Engineer: The surface this nanobody covers is mostly beta strand, bordered by loops, on the alternate signal-mediated exported protein of Georgenia muralis.

The target sequence, possibly a single domain, is: MGTESWEDESPDAVDPDWDPATDKLVPGDTVTLTVPVAVTAVGKNLAGRIHLDRMAFDTAGFGPNFTVAYDVAPAPEAGVIDEADGSVSFLRDDMIDDEIDATGTVTFALSSAASLDEAESATALLSNAKFVTTQLRPTQP

The starting binder is: QVQLVESGGGLVQAEGSLRLSCLVSGDHLFRLPMGWYRQAPGKQREFVARIRIRGGTNYADSVRGRFTISKDNSKKTLYLQMGSLQPEDTAVYYCRLDTYPPYWGQGTQVTVSS

Backbone model:
Amino acid sequence: MGTESWEDESPDAVDPDWDPATDKLVPGDTVTLTVPVAVTAVGKNLAGRIHLDRMAFDTAGFGPNFTVAYDVAPAPEAGVIDEADGSVSFLRDDMIDDEIDATGTVTFALSSAASLDEAESATALLSNAKFVTTQLRPTQP
Amino acid sequence: QVQLVESGGGLVQAEGSLRLSCLVSGDHLFRLPMGWYRQAPGKQREFVARIRIRGGTNYADSVRGRFTISKDNSKKTLYLQMGSLQPEDTAVYYCRLDTYPPYWGQGTQVTVSS
């Protein structure tokens, strides 16, 4: 069972709970999503990368006032590569098990200099946060 | 706008210690994941240490046990405490926000003499 959770990590937040159905970002807010990630790798030559789906955010058009960061924290003994960009890469043959369990974390930070329009646009993007696996294909000789 | 400013580098004898600092400008950036990277002459930039979003740390094998990364959110400053320094630790050390896009500092030179 995977249960995601949202936290308000704004500097002055009194209540750390964040309800994505009702709460809205305002300038200066920081919120963090934590989600369990499980991937089953089938296929001897399968290689992949677990990462945040950035295409939903690449078209947002925000300037420096809205920042997204993520990481994937693999379970110990997963036999995977922890990448500098926060993603995790794997080759099936290097894995200890054929399942990868990890915790995905995404932080959304909105500058206090952001406009209310930027805050509204950023709020609309929070629901786009999801972790995906992209298949990596080695170059064939 | 977004600036990371490293300080604390210098010349130190082998087995010595240094503490590097990285000050982050920008009010929305101080809670984001950050790390230290280094580049020795003629080599590619390599990972040294990182603090994850939830505060967990990760270190390159070559520095584990000798270096400690920490962050002071109230001062918006990332630290790297380097102990038991060896000549192979000589490099330019860079602070980085591990964000999209990433942001890099200008680097600070650490030179360890034998």

What does the binder meet there?

Analyst: Numbering each chain sequentially, without an antibody scheme, the target presents a strand from Thr67 to Asp71 beside Thr105 and Thr107, with acidic Glu7, Glu9 and Asp82 around them. All structures and binding effects here come from calculation, not experiment.

Engineer: Taking the start as the parent sequence, what does the binder edit Arg31→Leu do in CDR1?

Analyst: Predicted binding is unchanged. Arg31 hydrogen bonds to the backbone of target Glu9, whereas leucine only grazes Glu9 and Thr30. Binder Asp27, His28 and Phe30 also lose contacts, so this CDR1 arrangement seems to have some slack. The parent sequence stays.

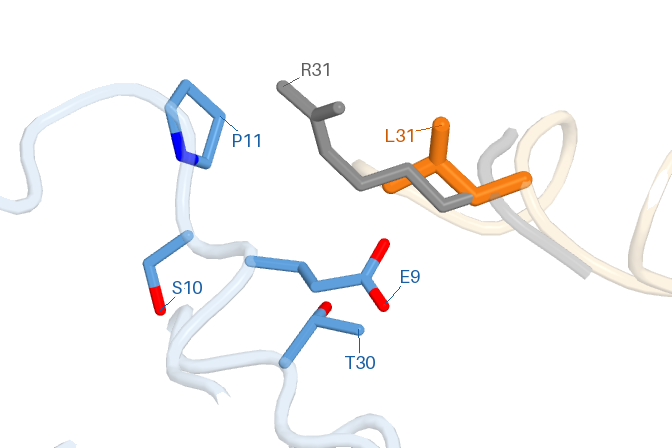
Arg31→Leu near target Glu9 and Thr30, with the old side chain gray, the new one orange and target residues blue. Only one of the repeated predictions is pictured each time, with dashes for its possible hydrogen bonds; a bond that most other predictions lack is treated as absent in the text.

Engineer: What about Leu32→Pro + Ile53→Thr + Asp98→Asn?

Analyst: The variant comes out behind in the prediction, with no reliable pose. In the parent sequence, Leu32 rests on target Thr67 and Thr107, CDR2's Ile53 lies against Tyr70, Asp71 and Thr105 through Thr107, and CDR3's Asp98 hardly reaches the target. Proline restricts the backbone and threonine offers less nonpolar surface, but the effects cannot be separated.

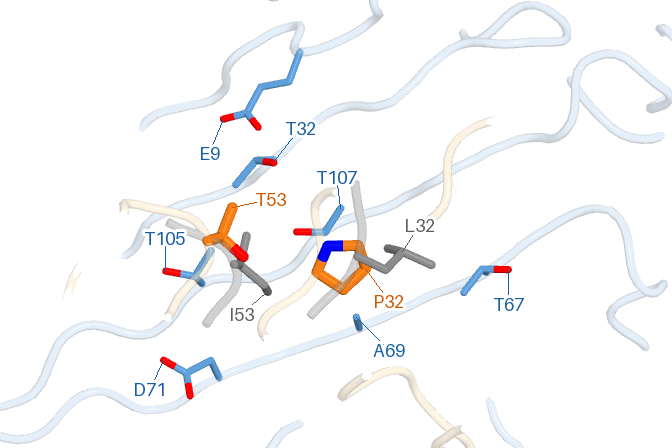
Ile53→Thr and Leu32→Pro, with target Thr67, Asp71, Thr105 and Thr107.

Engineer: And His28→Phe + Arg52→Tyr + Ile53→His?

Analyst: The predicted effect is strongly negative, and the binder's placement is uncertain. The edits remove His28, which hydrogen bonds to target Thr67 and the Pro64 backbone, Arg52, which pairs with target Asp82, and the closely packed Ile53. Losing a positive charge on this acidic surface could hurt, though no single edit can be blamed.

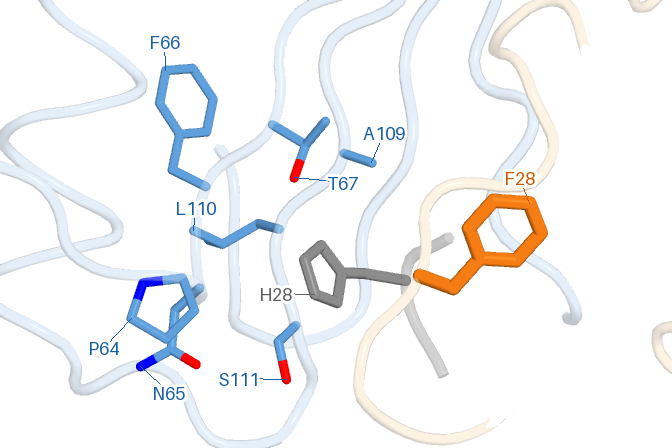
His28→Phe near target Pro64, Thr67 and Ser111, with the variant laid onto the earlier design's pose.

Engineer: How does Arg31→Phe fare?

Analyst: It comes out level in the prediction. The ring lies against target Glu9 and Thr30, replacing arginine's hydrogen bond, while binder Asp27 loses its bond to target Ser111. Packing may compensate for the polar contacts, but the edit is not kept.

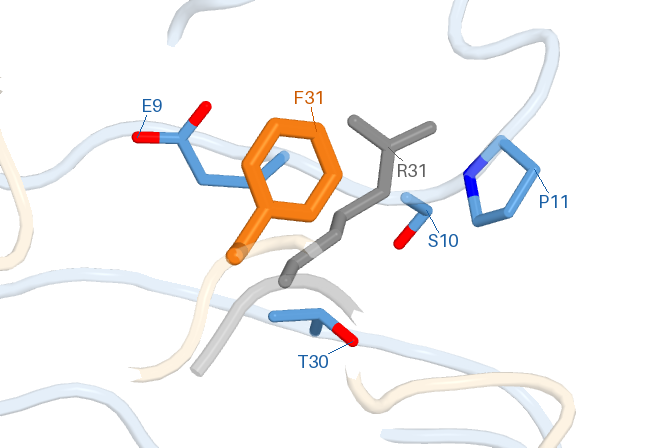
Arg31→Phe beside target Glu9 and Thr30.

Engineer: What happens with Ile53→Tyr alone?

Analyst: Predicted binding is reduced, and no dependable pose emerges. Isoleucine fits between the target's Asp71 and Thr105 strands while its backbone hydrogen bonds to Asp71. I infer that this spot suits a compact, branched hydrophobic group better than a long aromatic one.

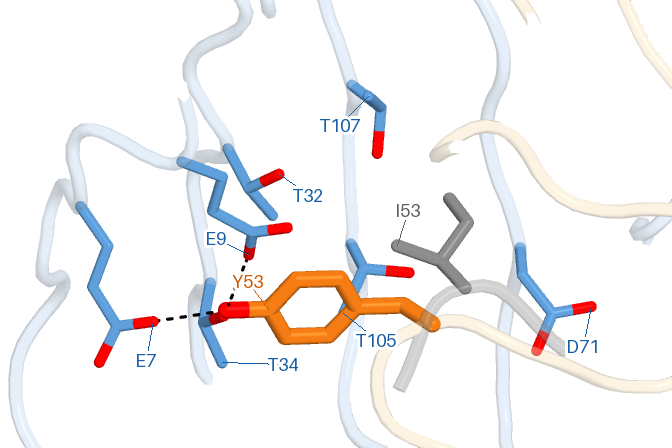
Ile53→Tyr among target Asp71, Thr105 and Thr107.

Engineer: And Phe30→Leu + Pro33→Ala in CDR1?

Analyst: This variant is predicted to bind more weakly. Phe30 ordinarily sits on target Pro11, and Pro33 on target Ala69. Both replacements are smaller, and alanine also frees a backbone that proline holds stiff. Either could matter, but the pose is too doubtful to read new contacts.

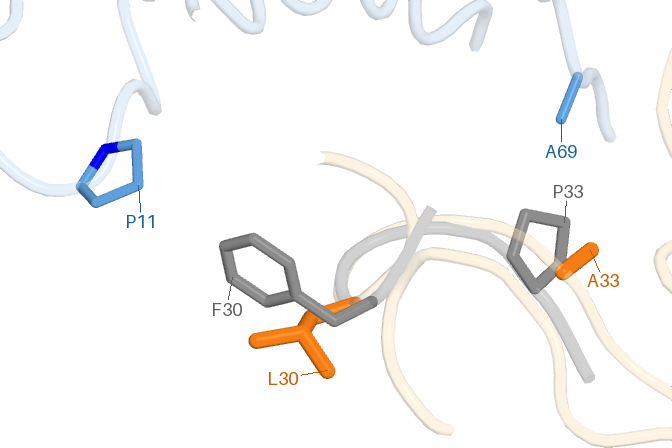
Phe30→Leu and Pro33→Ala, with target Pro11 and Ala69.

Engineer: What of Asp27→Ile + Leu32→Asn?

Analyst: The predicted effect is negative, again without a trustworthy pose. Isoleucine cannot make Asp27's side-chain hydrogen bonds to target Ser111 and Ser112, and asparagine puts a polar amide where Leu32 lies against target threonines. Either mismatch might contribute. The start remains the parent sequence.

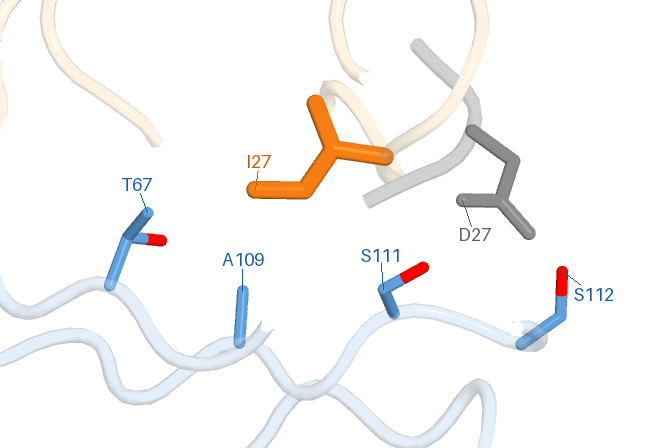
Asp27→Ile near target Ser111 and Ser112.

Engineer: In CDR3, what does Tyr100→Gln do?

Analyst: Predicted binding holds steady, and the edit is not adopted. Tyrosine leans on target Arg54 and Tyr70, while glutamine hydrogen bonds to that arginine instead. Both keep a backbone-to-backbone hydrogen bond with target Val68, so the ring appears dispensable.

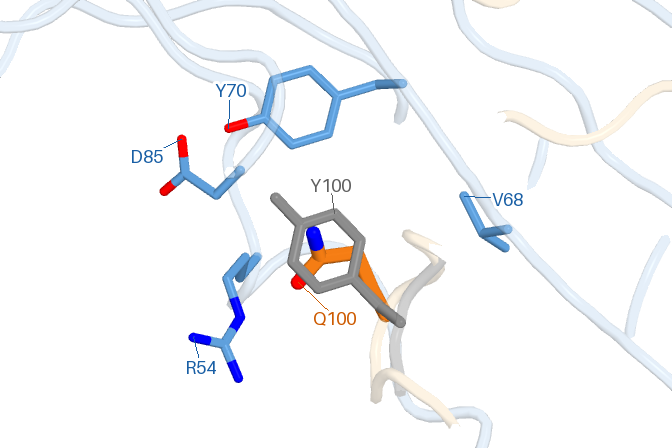
Tyr100→Gln with target Arg54, Val68 and Tyr70.

Engineer: And Tyr100→Leu?

Analyst: That comes out ahead in the prediction and becomes the parent sequence. Leucine keeps the Val68 backbone bond and the packing against target Arg54, though not against Tyr70. Since glutamine gives no gain, simply removing the ring seems insufficient. A compact nonpolar side chain may fit the arginine's hydrocarbon stem better.

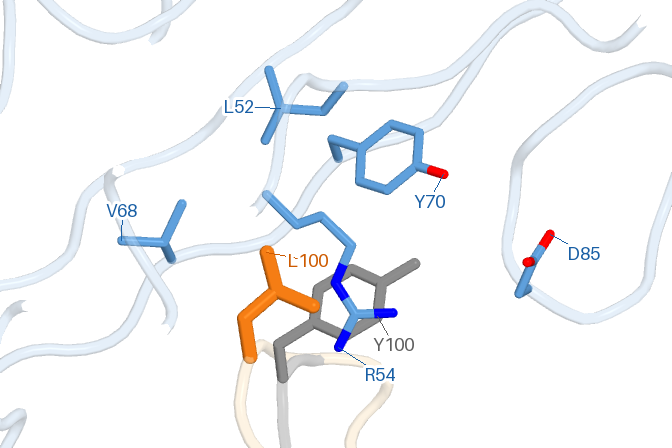
Tyr100→Leu with target Leu52, Arg54, Val68 and Tyr70.

Engineer: On that background, what about Arg31→Ile?

Analyst: The predicted effect is neutral, so Arg31 stays. Isoleucine trades the contacts with target Glu9 for packing on Thr30. In CDR2, Arg50 gains contact with target Ala84 and Arg52 a salt bridge to target Asp71, while Ile53 loses its backbone bond. Position 31 thus appears tolerant of several hydrophobic side chains.

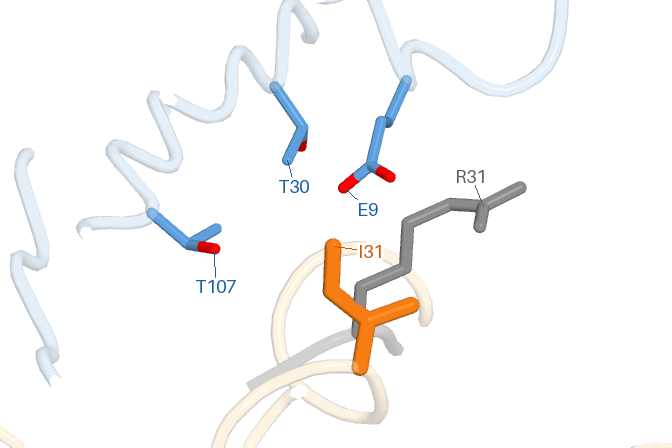
Arg31→Ile near target Glu9, Thr30 and Thr107.

Engineer: How does the binder respond to Arg54→Lys + Asp98→Leu?

Analyst: Predicted binding is improved, and both edits join the parent sequence. Lysine preserves the salt bridges to target Glu7 and Glu9 but drops the hydrogen bond to Thr34. Leu98, like the aspartate, only brushes the target. Elsewhere, binder Leu29 gains packing on target Thr67, and Arg50 engages target Asp82 and Ala84. Removing a negative charge near an acidic surface may help, but neither edit is tested alone.

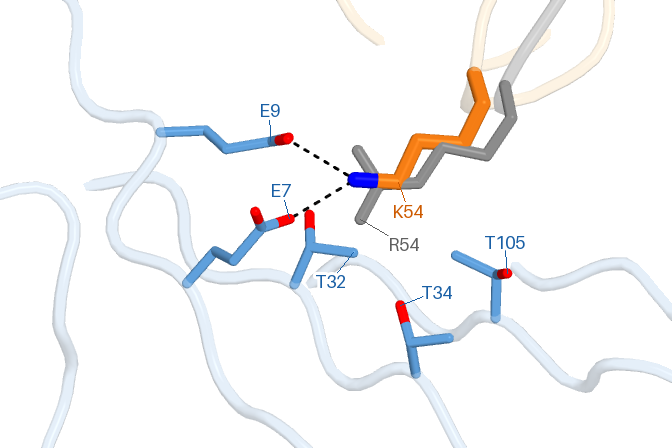
The binder's Arg54→Lys with target Glu7, Glu9 and Thr34.

Engineer: What does Asp27→Asn + His28→Glu give?

Analyst: It falls behind in the prediction. Position 27 is marginal before and after. His28 gives up its bond to the target's Pro64 backbone and its packing along Ala109 to Ser111, and the glutamate lies against Pro11 instead. Binder Arg52 also loses its salt bridge to target Asp71, although framework Tyr37 gains contact with target Ala84. This suggests a less favorable seating of the binder.

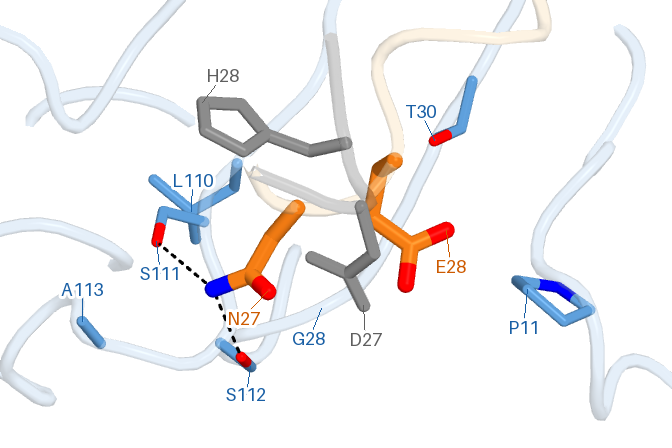
His28→Glu and Asp27→Asn, with target Pro11, Ser111 and Ser112.

Engineer: And Arg52→Trp by itself?

Analyst: It is predicted to bind far more weakly, with no convincing pose. Arg52 lies along target Asp71 and Ala73 and forms salt bridges with Asp71 and Asp82. Tryptophan is neutral, bulky and rigid, so lost charge, crowding or both could be responsible. The arginine stays.

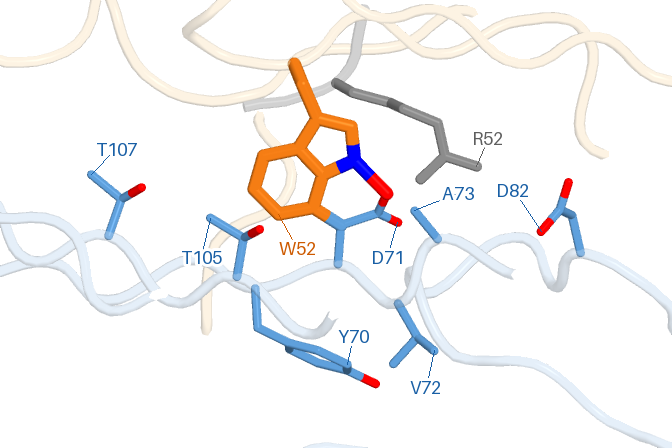
Arg52→Trp with target Asp71, Ala73 and Asp82.

Engineer: What about His28→Asn + Arg50→Phe + Asn58→Tyr?

Analyst: The variant comes out ahead in the prediction and is the new parent sequence. Phe50 packs against target Asp71, abandoning arginine's contacts with the loop from Asp82 to Ala84. Asn28 and Tyr58 make no lasting contact, so His28's interactions and Asn58's bond to target Asp82 go too.

CDR1 shifts its grip: Leu29 and Leu32 lose packing, while Phe30 meets target Glu9, and Arg31 meets target Thr32 and bonds through its backbone to Thr107. That rearrangement may outweigh the losses, though the credit belongs to the edits as a group.

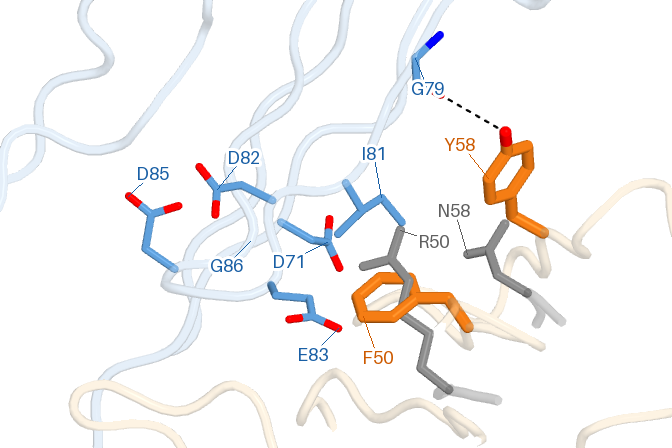
Arg50→Phe and Asn58→Tyr, with target Asp71, Asp82 and Glu83.

Engineer: What happens with Phe50→Arg + Tyr58→Asn + Pro102→Asp?

Analyst: Predicted binding is reduced. Arg50 forms salt bridges with target Asp71 and Asp82, Asn58 just grazes Asp82, and CDR3 position 102 has no stable contact either way. Binder Asp27 returns to target Ser111 and Ser112, but Phe30 and Arg31 lose their newly gained contacts. Extra salt bridges do not guarantee a better prediction, although Asp102 could also be costly, through its charge or the loop's shape.

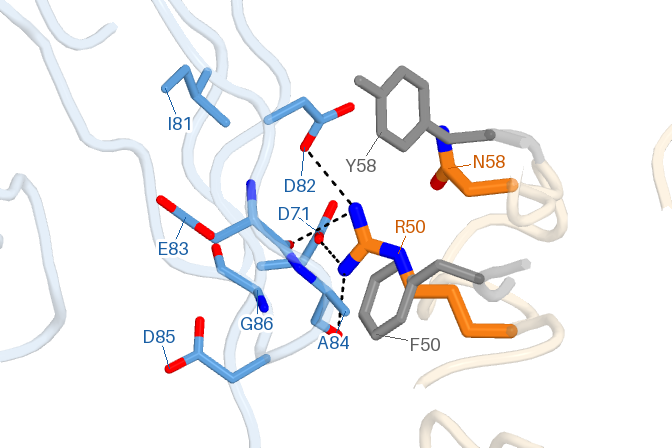
Phe50→Arg and Tyr58→Asn, with target Asp71, Asp82 and Ala84.

Engineer: And Asp27→Asn + Asn28→Glu + Phe50→Arg?

Analyst: The predicted effect is strongly negative. Position 27 stays out of steady contact, Glu28 hydrogen bonds to target Ser112, and Arg50 only skims Asp71 and the Asp82 loop. Binder Leu32 regains target Thr107, but the same Phe30 and Arg31 contacts disappear. Both variants restoring Arg50 share that loss, hinting that Phe50 supports the CDR1 arrangement, though each carries other edits.

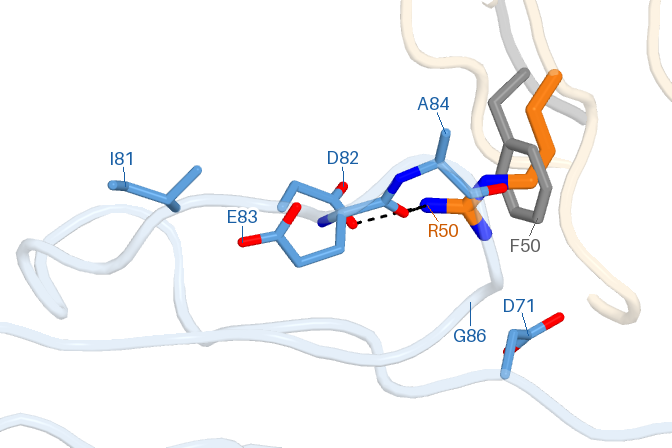
Phe50→Arg near target Asp71, Asp82 and Glu83.

Engineer: Which design is best overall?

Analyst: The one carrying His28→Asn + Arg50→Phe + Arg54→Lys + Asn58→Tyr + Asp98→Leu + Tyr100→Leu. It comes out far ahead of the start in the prediction, with a confidently modelled interface.

Its sequence is: QVQLVESGGGLVQAEGSLRLSCLVSGDNLFRLPMGWYRQAPGKQREFVAFIRIKGGTYYADSVRGRFTISKDNSKKTLYLQMGSLQPEDTAVYYCRLLTLPPYWGQGTQVTVSS

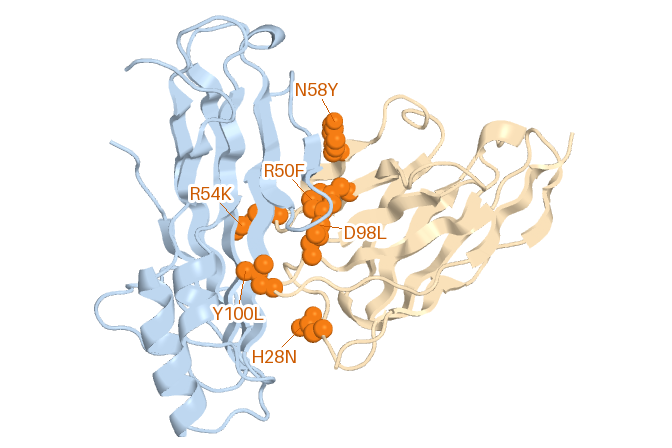
The final complex, with the target pale blue, the binder pale orange and side chains that differ from the start as orange spheres.

Engineer: So what does this target want from a binder?

Analyst: In CDR2, the predictions favor compact, hydrophobic Ile53 between the target's Asp71 and Thr105 strands, flanked by positive side chains: Arg52 along Asp71 and Ala73, and Lys54 facing Glu7 and Glu9. Phe50 adds packing against Asp71.

In CDR3, they favor a medium-sized nonpolar residue at 100, against target Arg54 and backbone-bonded to Val68, with Thr99 on target Thr67 and Leu98 on Asp85. In CDR1, Phe30 and Arg31 cover the target's Glu9 region and Pro33 sits on Ala69, although position 31 accepts hydrophobic replacements in earlier backgrounds.

The clearest things to avoid are tryptophan at 52 and tyrosine at 53. On evidence from combined edits only, the predictions also disfavor glutamate at 28 alongside Asn27, proline or asparagine at 32, shrinking 30 and 33 together, and returning arginine to 50.